# Designing a minibinder against a HIT domain protein

How does a small protein hold a surface that is part exposed backbone, part grease and part charge? This site, on a HIT domain-containing protein from the Microgenomates group, combines a strand edge, a hydrophobic helix face and arginine-bearing loops. Any polar group buried there needs a partner to replace the water it loses.

Target sequence: MPKCIFCSIVQGEEPAQIVYEDPQSLAFLDKYPQSRGHLQLIPKKHYPRIYEIPEMGAFFTVAGRVIRAIIPVLGADHVTIATFGRQVTHAHLWIVPQYDREGEIKEGFGRKTTREEQKELVRALRVALKGV

Starting binder, 93 residues: NEEDDFFLRIEWYKDGFILEFYINRNDEEVNKKLIKQLYEMLSEKFDNVEELPPDPSYSGPSYRLRAYIPLTKSSFAEVSDVIREFYQEVLKQ

Co-folded model of the target and the binder:
């Protein structure tokens, strides 16, 4: 049985820097972020594509709440959401903070961050996302 | 062939968001029909929906719609309903 990497993150079998969790969703820092604070938001249940989530509206509402909470903490100008994901067949939204209108966000990998950079960012984001 | 792409990009701003859909399948007539259908679905709920020319930065043809959607308490839910309906009722069929 092939293992889904995002299911493994949900089950605690794959390490991830989780910054938000509720009964249906999980958000974690992208390992190869396109920008500082790039998150993946996923349903905990495995659905192959985002349009297969039964309560898709609720999932996007969570995304909106996450975005509103992280913008002031990160000092972001705006946030891009994208539904990339042909490489991982577990529904997910990229939540990519933008600090100006530079650069196009494309499917693929950004730069890997250091462990120390992630620690500070994780702490800040977890505080911001408390009670979302 | 499995070279068709359909993806969504949303730029979230303080006073609203820009919604862009990209359709890039290997069938020009299919792309035209899908874009027209999505345009009609979006235009029923939102003003200022525009069809954009194909994006030359993508290999092959790409068809795009753009909408600016003011931020209200229900805007994001309404957008997600249109997206879900389009995926489930049009693309998946």

The binder's first strand pairs with the target's strand from Val79 to Thr83, while its second helix lies against the target's Met56 and Phe60. Every structure and binding outcome here is computed, not measured.

## 1. Does the binder attach better after D4V?

No, it is predicted to attach less well. The binder's loop residue Asp4 only grazes the target's Arg86, and with valine the model finds no convincing placement for the binder. Losing a negative charge near arginine may matter, though so faint a contact explains little.

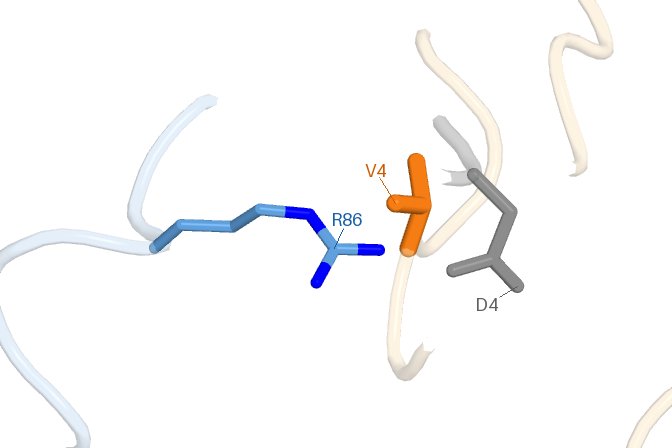
D4V near the target's Arg86, overlaid on the earlier pose, with the old side chain gray, the new one orange and target residues blue. Each close-up shows one of several predicted models, with close polar atoms joined by dashes; the text counts only contacts that most of the models share.

## 2. Is D4E+I10D an upgrade?

No, it is a large predicted downgrade, again without a reliable pose. The binder's Ile10 had lain against the target's Ile81 and hydrogen-bonded with it, backbone to backbone. Burying aspartate there is probably costly, although its effect cannot be separated from that of D4E.

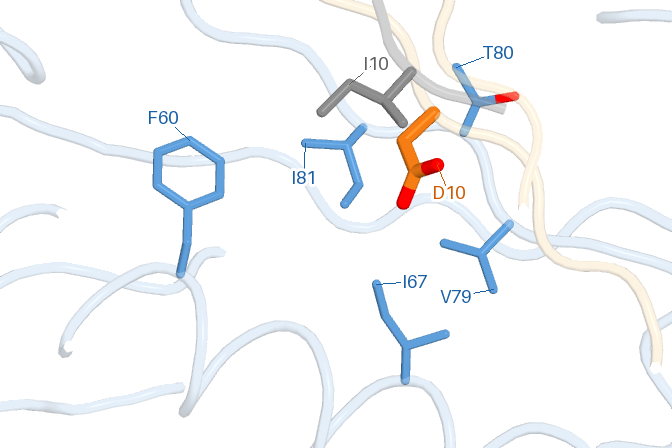
I10D with the target's Phe60, Ile67, Val79, Thr80 and Ile81.

## 3. Is S80A enhancing, neutral or detrimental for affinity?

Enhancing, in the prediction. On the binder's second helix, Ser80 touches the target's Phe60, while alanine reaches Met56 too. Dropping the hydroxyl plausibly suits this greasy patch. The pose shifts, bringing the binder's Glu11 into a hydrogen bond with the target's Thr80, and its Ala77 against the target's Gly57. This becomes the best design so far.

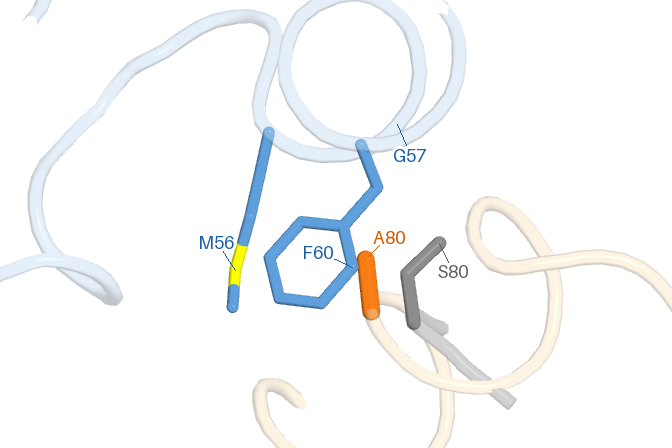
S80A with the target's Met56, Gly57 and Phe60.

## 4. What affinity change is expected from N1D+F76M?

None to speak of. The binder's first residue has no lasting target contact either way. Its Phe76, on the second helix, spans the target's Phe60, Ala63, Gly64, Ile67 and Ile81, whereas methionine keeps only Phe60. A new hydrogen bond from the binder's Arg84 to the target's Ile53 backbone may compensate. Neither swap is kept.

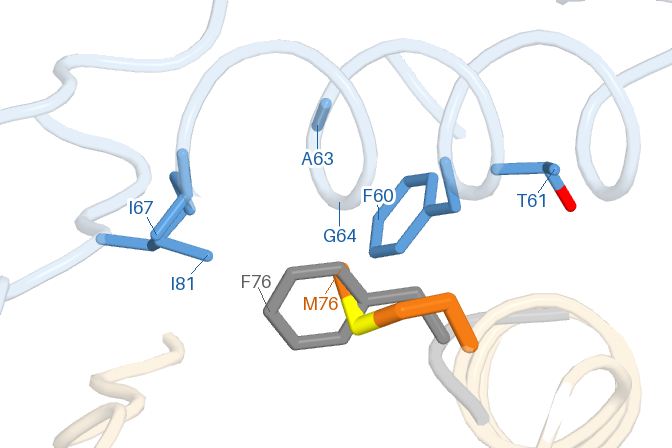
F76M with the target's Phe60, Ala63, Gly64, Ile67 and Ile81.

## 5. Is E40K+L71I+F76M harmful or helpful to the complex?

Helpful, the model predicts, and all three swaps carry forward. Binder positions 40, in the first helix, and 71, in a loop, make no steady target contact. Met76 again keeps only the target's Phe60, which the binder's Val79 now also touches, and the bond to the target's Ile53 reappears. F76M was also in the previous, neutral variant, so the contacts leave the source of the gain unclear.

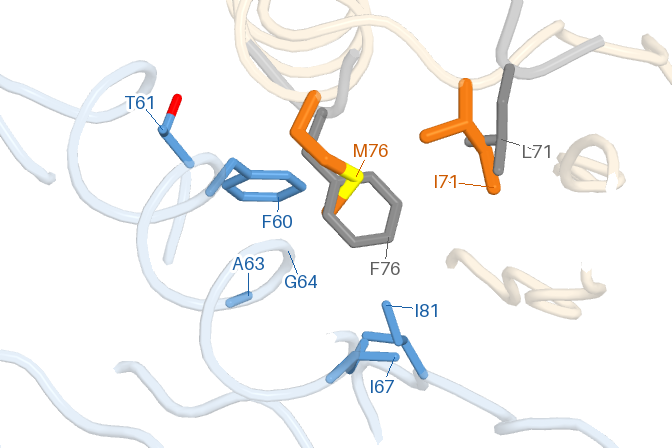
F76M and L71I, with target residues including Phe60, Ile67 and Ile81.

## 6. What happens to binding with V79M?

Predicted binding deteriorates. The binder's Val79, on the second helix, rests against the target's Phe60, which the longer methionine merely brushes. The binder's Phe7 also loses the target's Phe84, hinting at a wider disturbance. Valine stays.

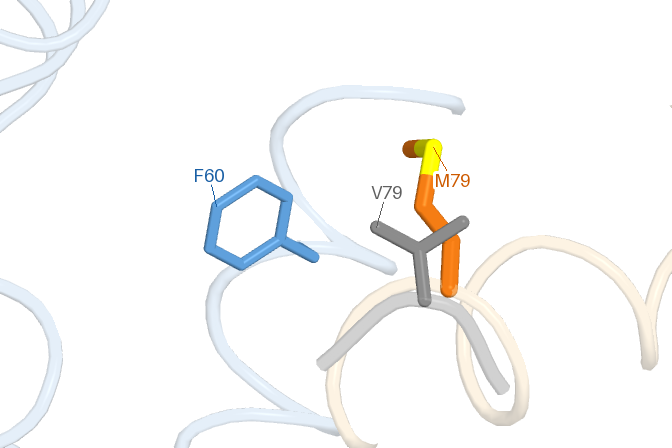
V79M beside the target's Phe60.

## 7. Does R84Q make the binder attach better?

Yes, it is predicted to attach better, and the swap is kept. Arg84, on the binder's second helix, touches the target's Met56 and hydrogen-bonds to the Ile53 and Pro54 backbone. Glutamine gives up only the Pro54 bond. Perhaps a neutral amide is cheaper to tuck against this surface than a charged group.

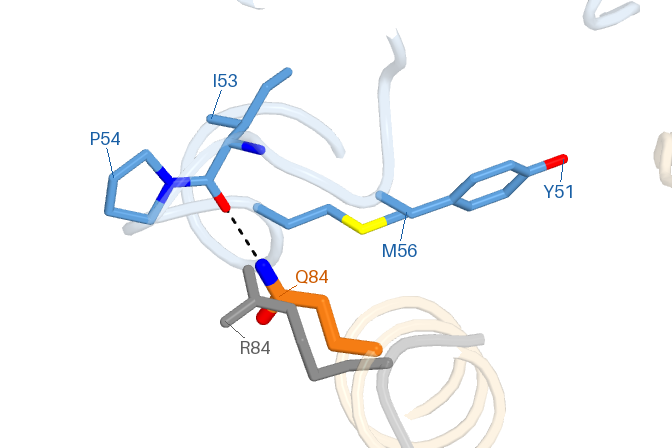
R84Q with the target's Tyr51, Ile53, Pro54 and Met56.

## 8. Is E2P+S74D an upgrade?

Yes, a predicted upgrade, and both swaps join the best design so far. Neither binder position holds on to the target, before or after, but the binder's Glu3 now settles against the target's Arg49 and Tyr51. Proline might stiffen the opening loop, and aspartate might stabilize the start of the second helix. Neither is tested alone.

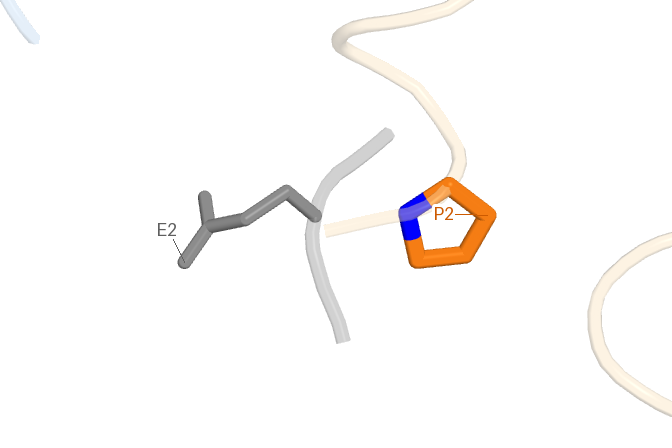
E2P, with the old binder overlaid on the new pose and no target residue near enough to draw.

## 9. Is L8F+D55I+K73E enhancing, neutral or detrimental?

Neutral for predicted affinity, so none is kept. The binder's strand residue Leu8 touches the target's Phe60 and hydrogen-bonds through its backbone to Thr83. Phenylalanine contacts both and reaches Leu93, but loses the hydrogen bonding. In the binder's loops, position 55 stays clear of the target, while Glu73 gains salt bridges to the target's Arg65 and Arg68. Gains and losses may cancel.

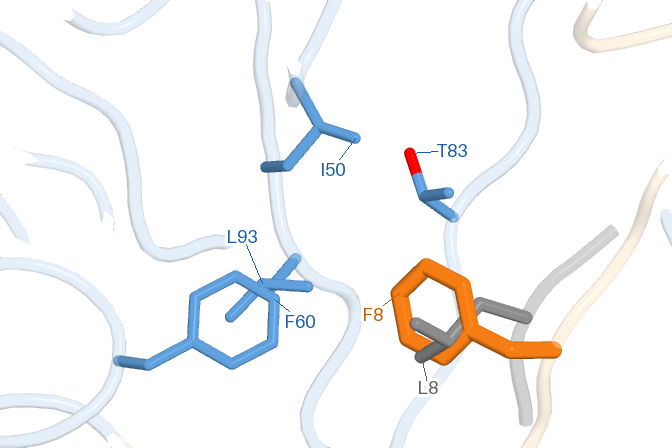
L8F with the target's Ile50, Phe60, Thr83 and Leu93.

## 10. What affinity change is expected from F7L+L8T+I10V?

A large decrease. All three swaps shrink side chains on the binder's pairing strand. Position 7 keeps the target's Phe84 but loses Ala82 and Thr83, position 8 loses Phe60, and position 10 still meets Ile81. Backbone pairing survives, suggesting that it needs hydrophobic bulk alongside it, though no single swap can be blamed.

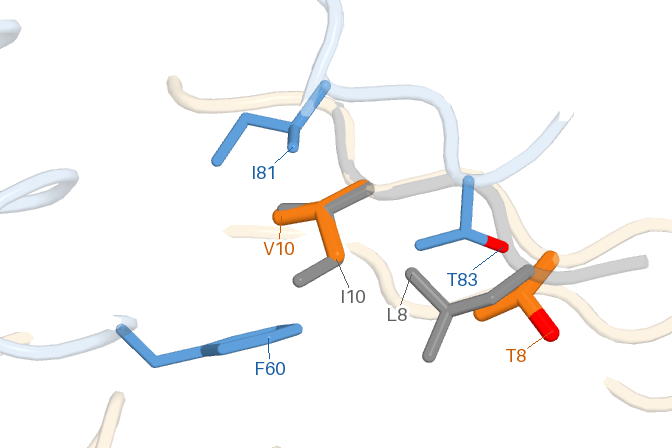
L8T and I10V with the target's Phe60, Ile81 and Thr83.

## 11. Is W12R+R66K harmful or helpful?

Very harmful, according to the prediction. The binder's Trp12 covers the target's Gly64, Ile67, Arg68 and Val79, and pairs with the Val79 backbone. Arginine loses all of this and touches only Ile71. Binder position 66, on another strand, has no steady target contact either way, making the lost tryptophan the likelier cause.

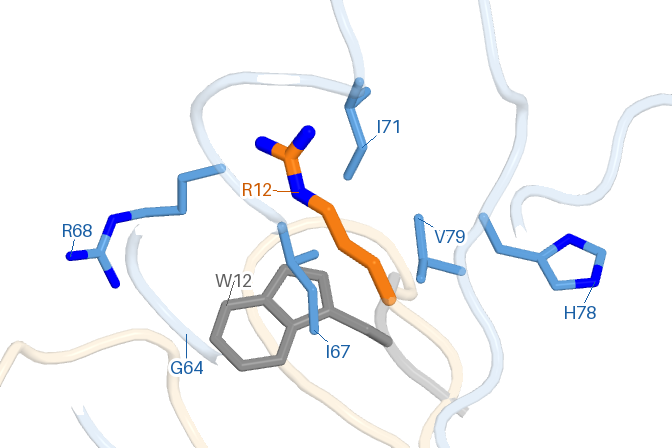
W12R with target residues including Gly64, Ile67, Arg68, Ile71 and Val79.

## 12. What happens to binding with M76E?

Predicted binding deteriorates sharply. Binder position 76 trades its contact with the target's Phe60 for a salt bridge to Arg68, which the binder's Trp12 stops touching. Phenylalanine and methionine are both accommodated here, so the ion pair probably cannot repay the cost of putting charge in a hydrophobic spot.

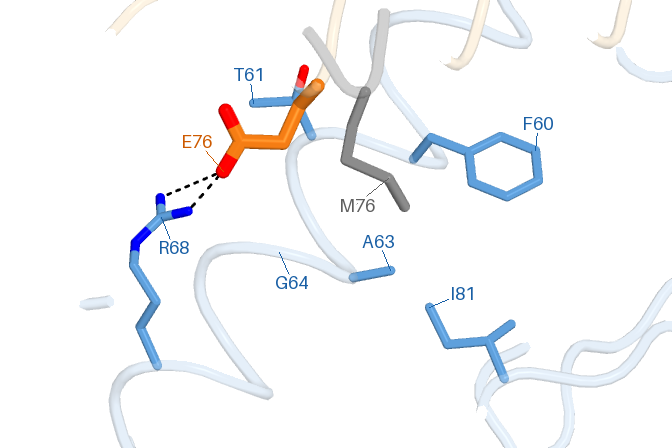
M76E with target residues including Phe60, Gly64, Arg68 and Ile81.

## 13. Does the binder attach better after A77L?

No, the model has it attaching less well. Either side chain on the binder's second helix meets the target's Gly57, but with leucine the binder's Gln84 loses hold of the target's Tyr51. Glycine lets a helix approach closely, and extra bulk may nudge it out of place.

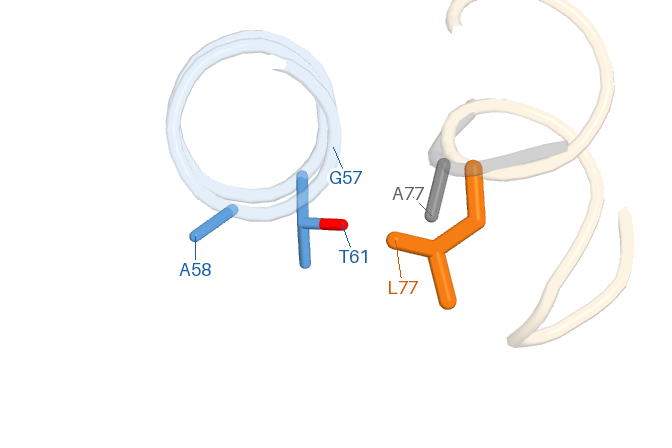
A77L with the target's Gly57, Ala58 and Thr61.

## 14. Is R9E+S43K an upgrade?

No, more of a predicted sidegrade, and it is set aside. The binder's strand position 9 leans on the target's Thr80 with either charge, and position 43, in the first helix, stays out of contact. Charge seems to matter little here.

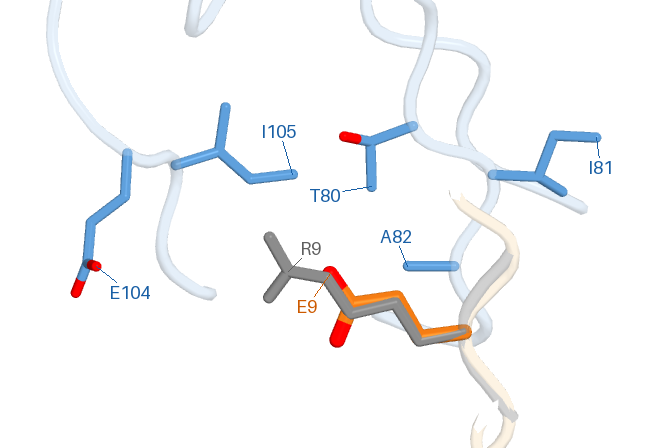
R9E with the target's Thr80, Ile81, Ala82, Glu104 and Ile105.

## 15. Is A80L enhancing, neutral or detrimental?

Strongly detrimental to predicted affinity. Leucine at binder position 80 keeps the target's Met56 and Phe60 and adds Gly57. Despite new hydrogen bonds elsewhere, the binder's Ala77 loses the target's Gly57, and its Gln84 no longer lies against the target's Tyr51. With alanine beating both serine and leucine, this spot appears to need something small and nonpolar.

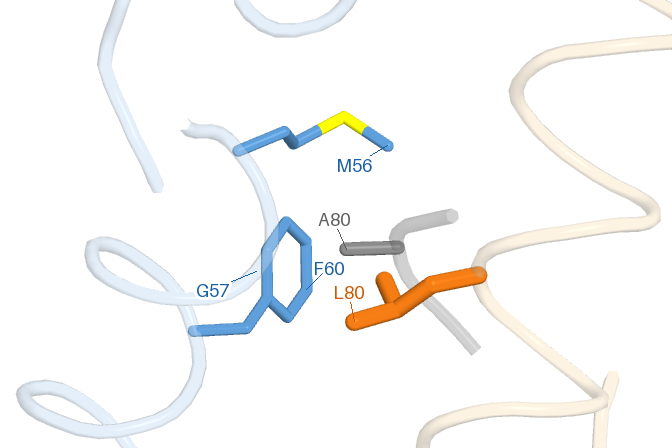
A80L with the target's Met56, Gly57 and Phe60.

## 16. What affinity change is expected from D4Q+F7V+V79Y?

A large decrease. By now the binder's Asp4 forms a salt bridge with the target's Arg49 and a backbone hydrogen bond to Arg86, whereas glutamine simply rests against Arg86. Valine at binder position 7 keeps the target's Phe84 but loses Ala82 and Thr83. Tyrosine at binder position 79 meets the target's Phe60 more fully than valine does. The lost charge and ring are plausible causes, but neither is isolated.

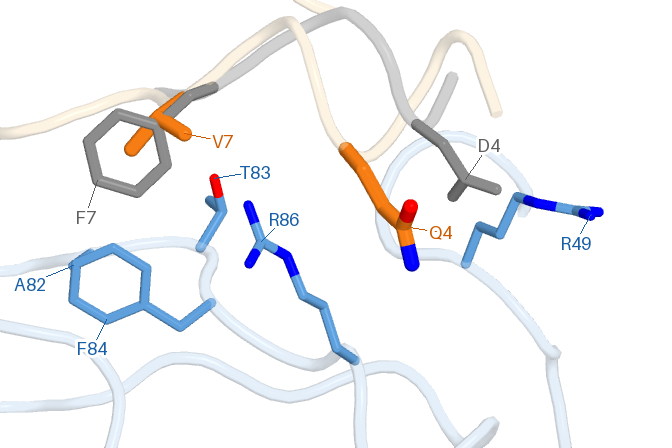
F7V and D4Q with the target's Arg49, Ala82, Thr83, Phe84 and Arg86.

## What this target wants

The best design overall is variant 8, carrying E2P+E40K+L71I+S74D+F76M+S80A+R84Q. Its predicted binding is far better than the starting binder's, and its interface is modelled with confidence.

Final binder: NPEDDFFLRIEWYKDGFILEFYINRNDEEVNKKLIKQLYKMLSEKFDNVEELPPDPSYSGPSYRLRAYIPITKDSMAEVADVIQEFYQEVLKQ

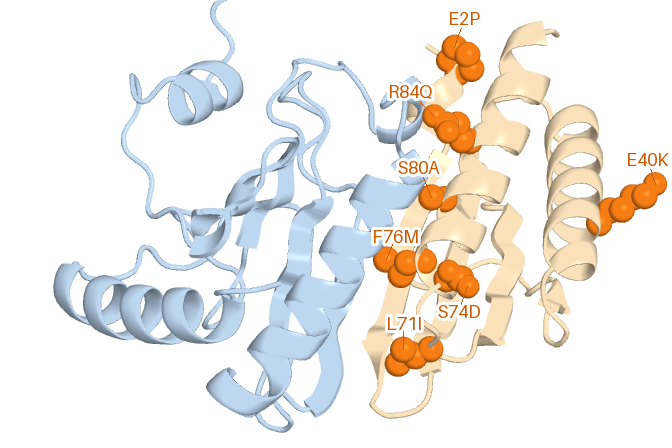
The final complex, with the target pale blue, the binder pale orange and side chains changed from the start as orange spheres.

The predictions favor a binder strand that pairs with the target's Val79, Ile81 and Thr83 and carries substantial hydrophobic side chains: Phe7, Leu8, Ile10 and Trp12. Just before it, the binder's Asp4 suits the target's Arg49 and Arg86. The evidence for these strand residues comes from combined swaps, so their individual weights are uncertain.

On the binder's second helix, the predictions favor methionine or phenylalanine at 76 and valine at 79, beside the target's Phe60. Alanines at 77 and 80 fit close to the target's Gly57, Met56 and Phe60, and glutamine at 84 bonds to its Tyr51 and Ile53 backbone.

They disfavor trimming the strand's hydrophobic side chains, crowding the two alanines, and putting charge at binder positions 10, 12 or 76, even when a salt bridge is on offer.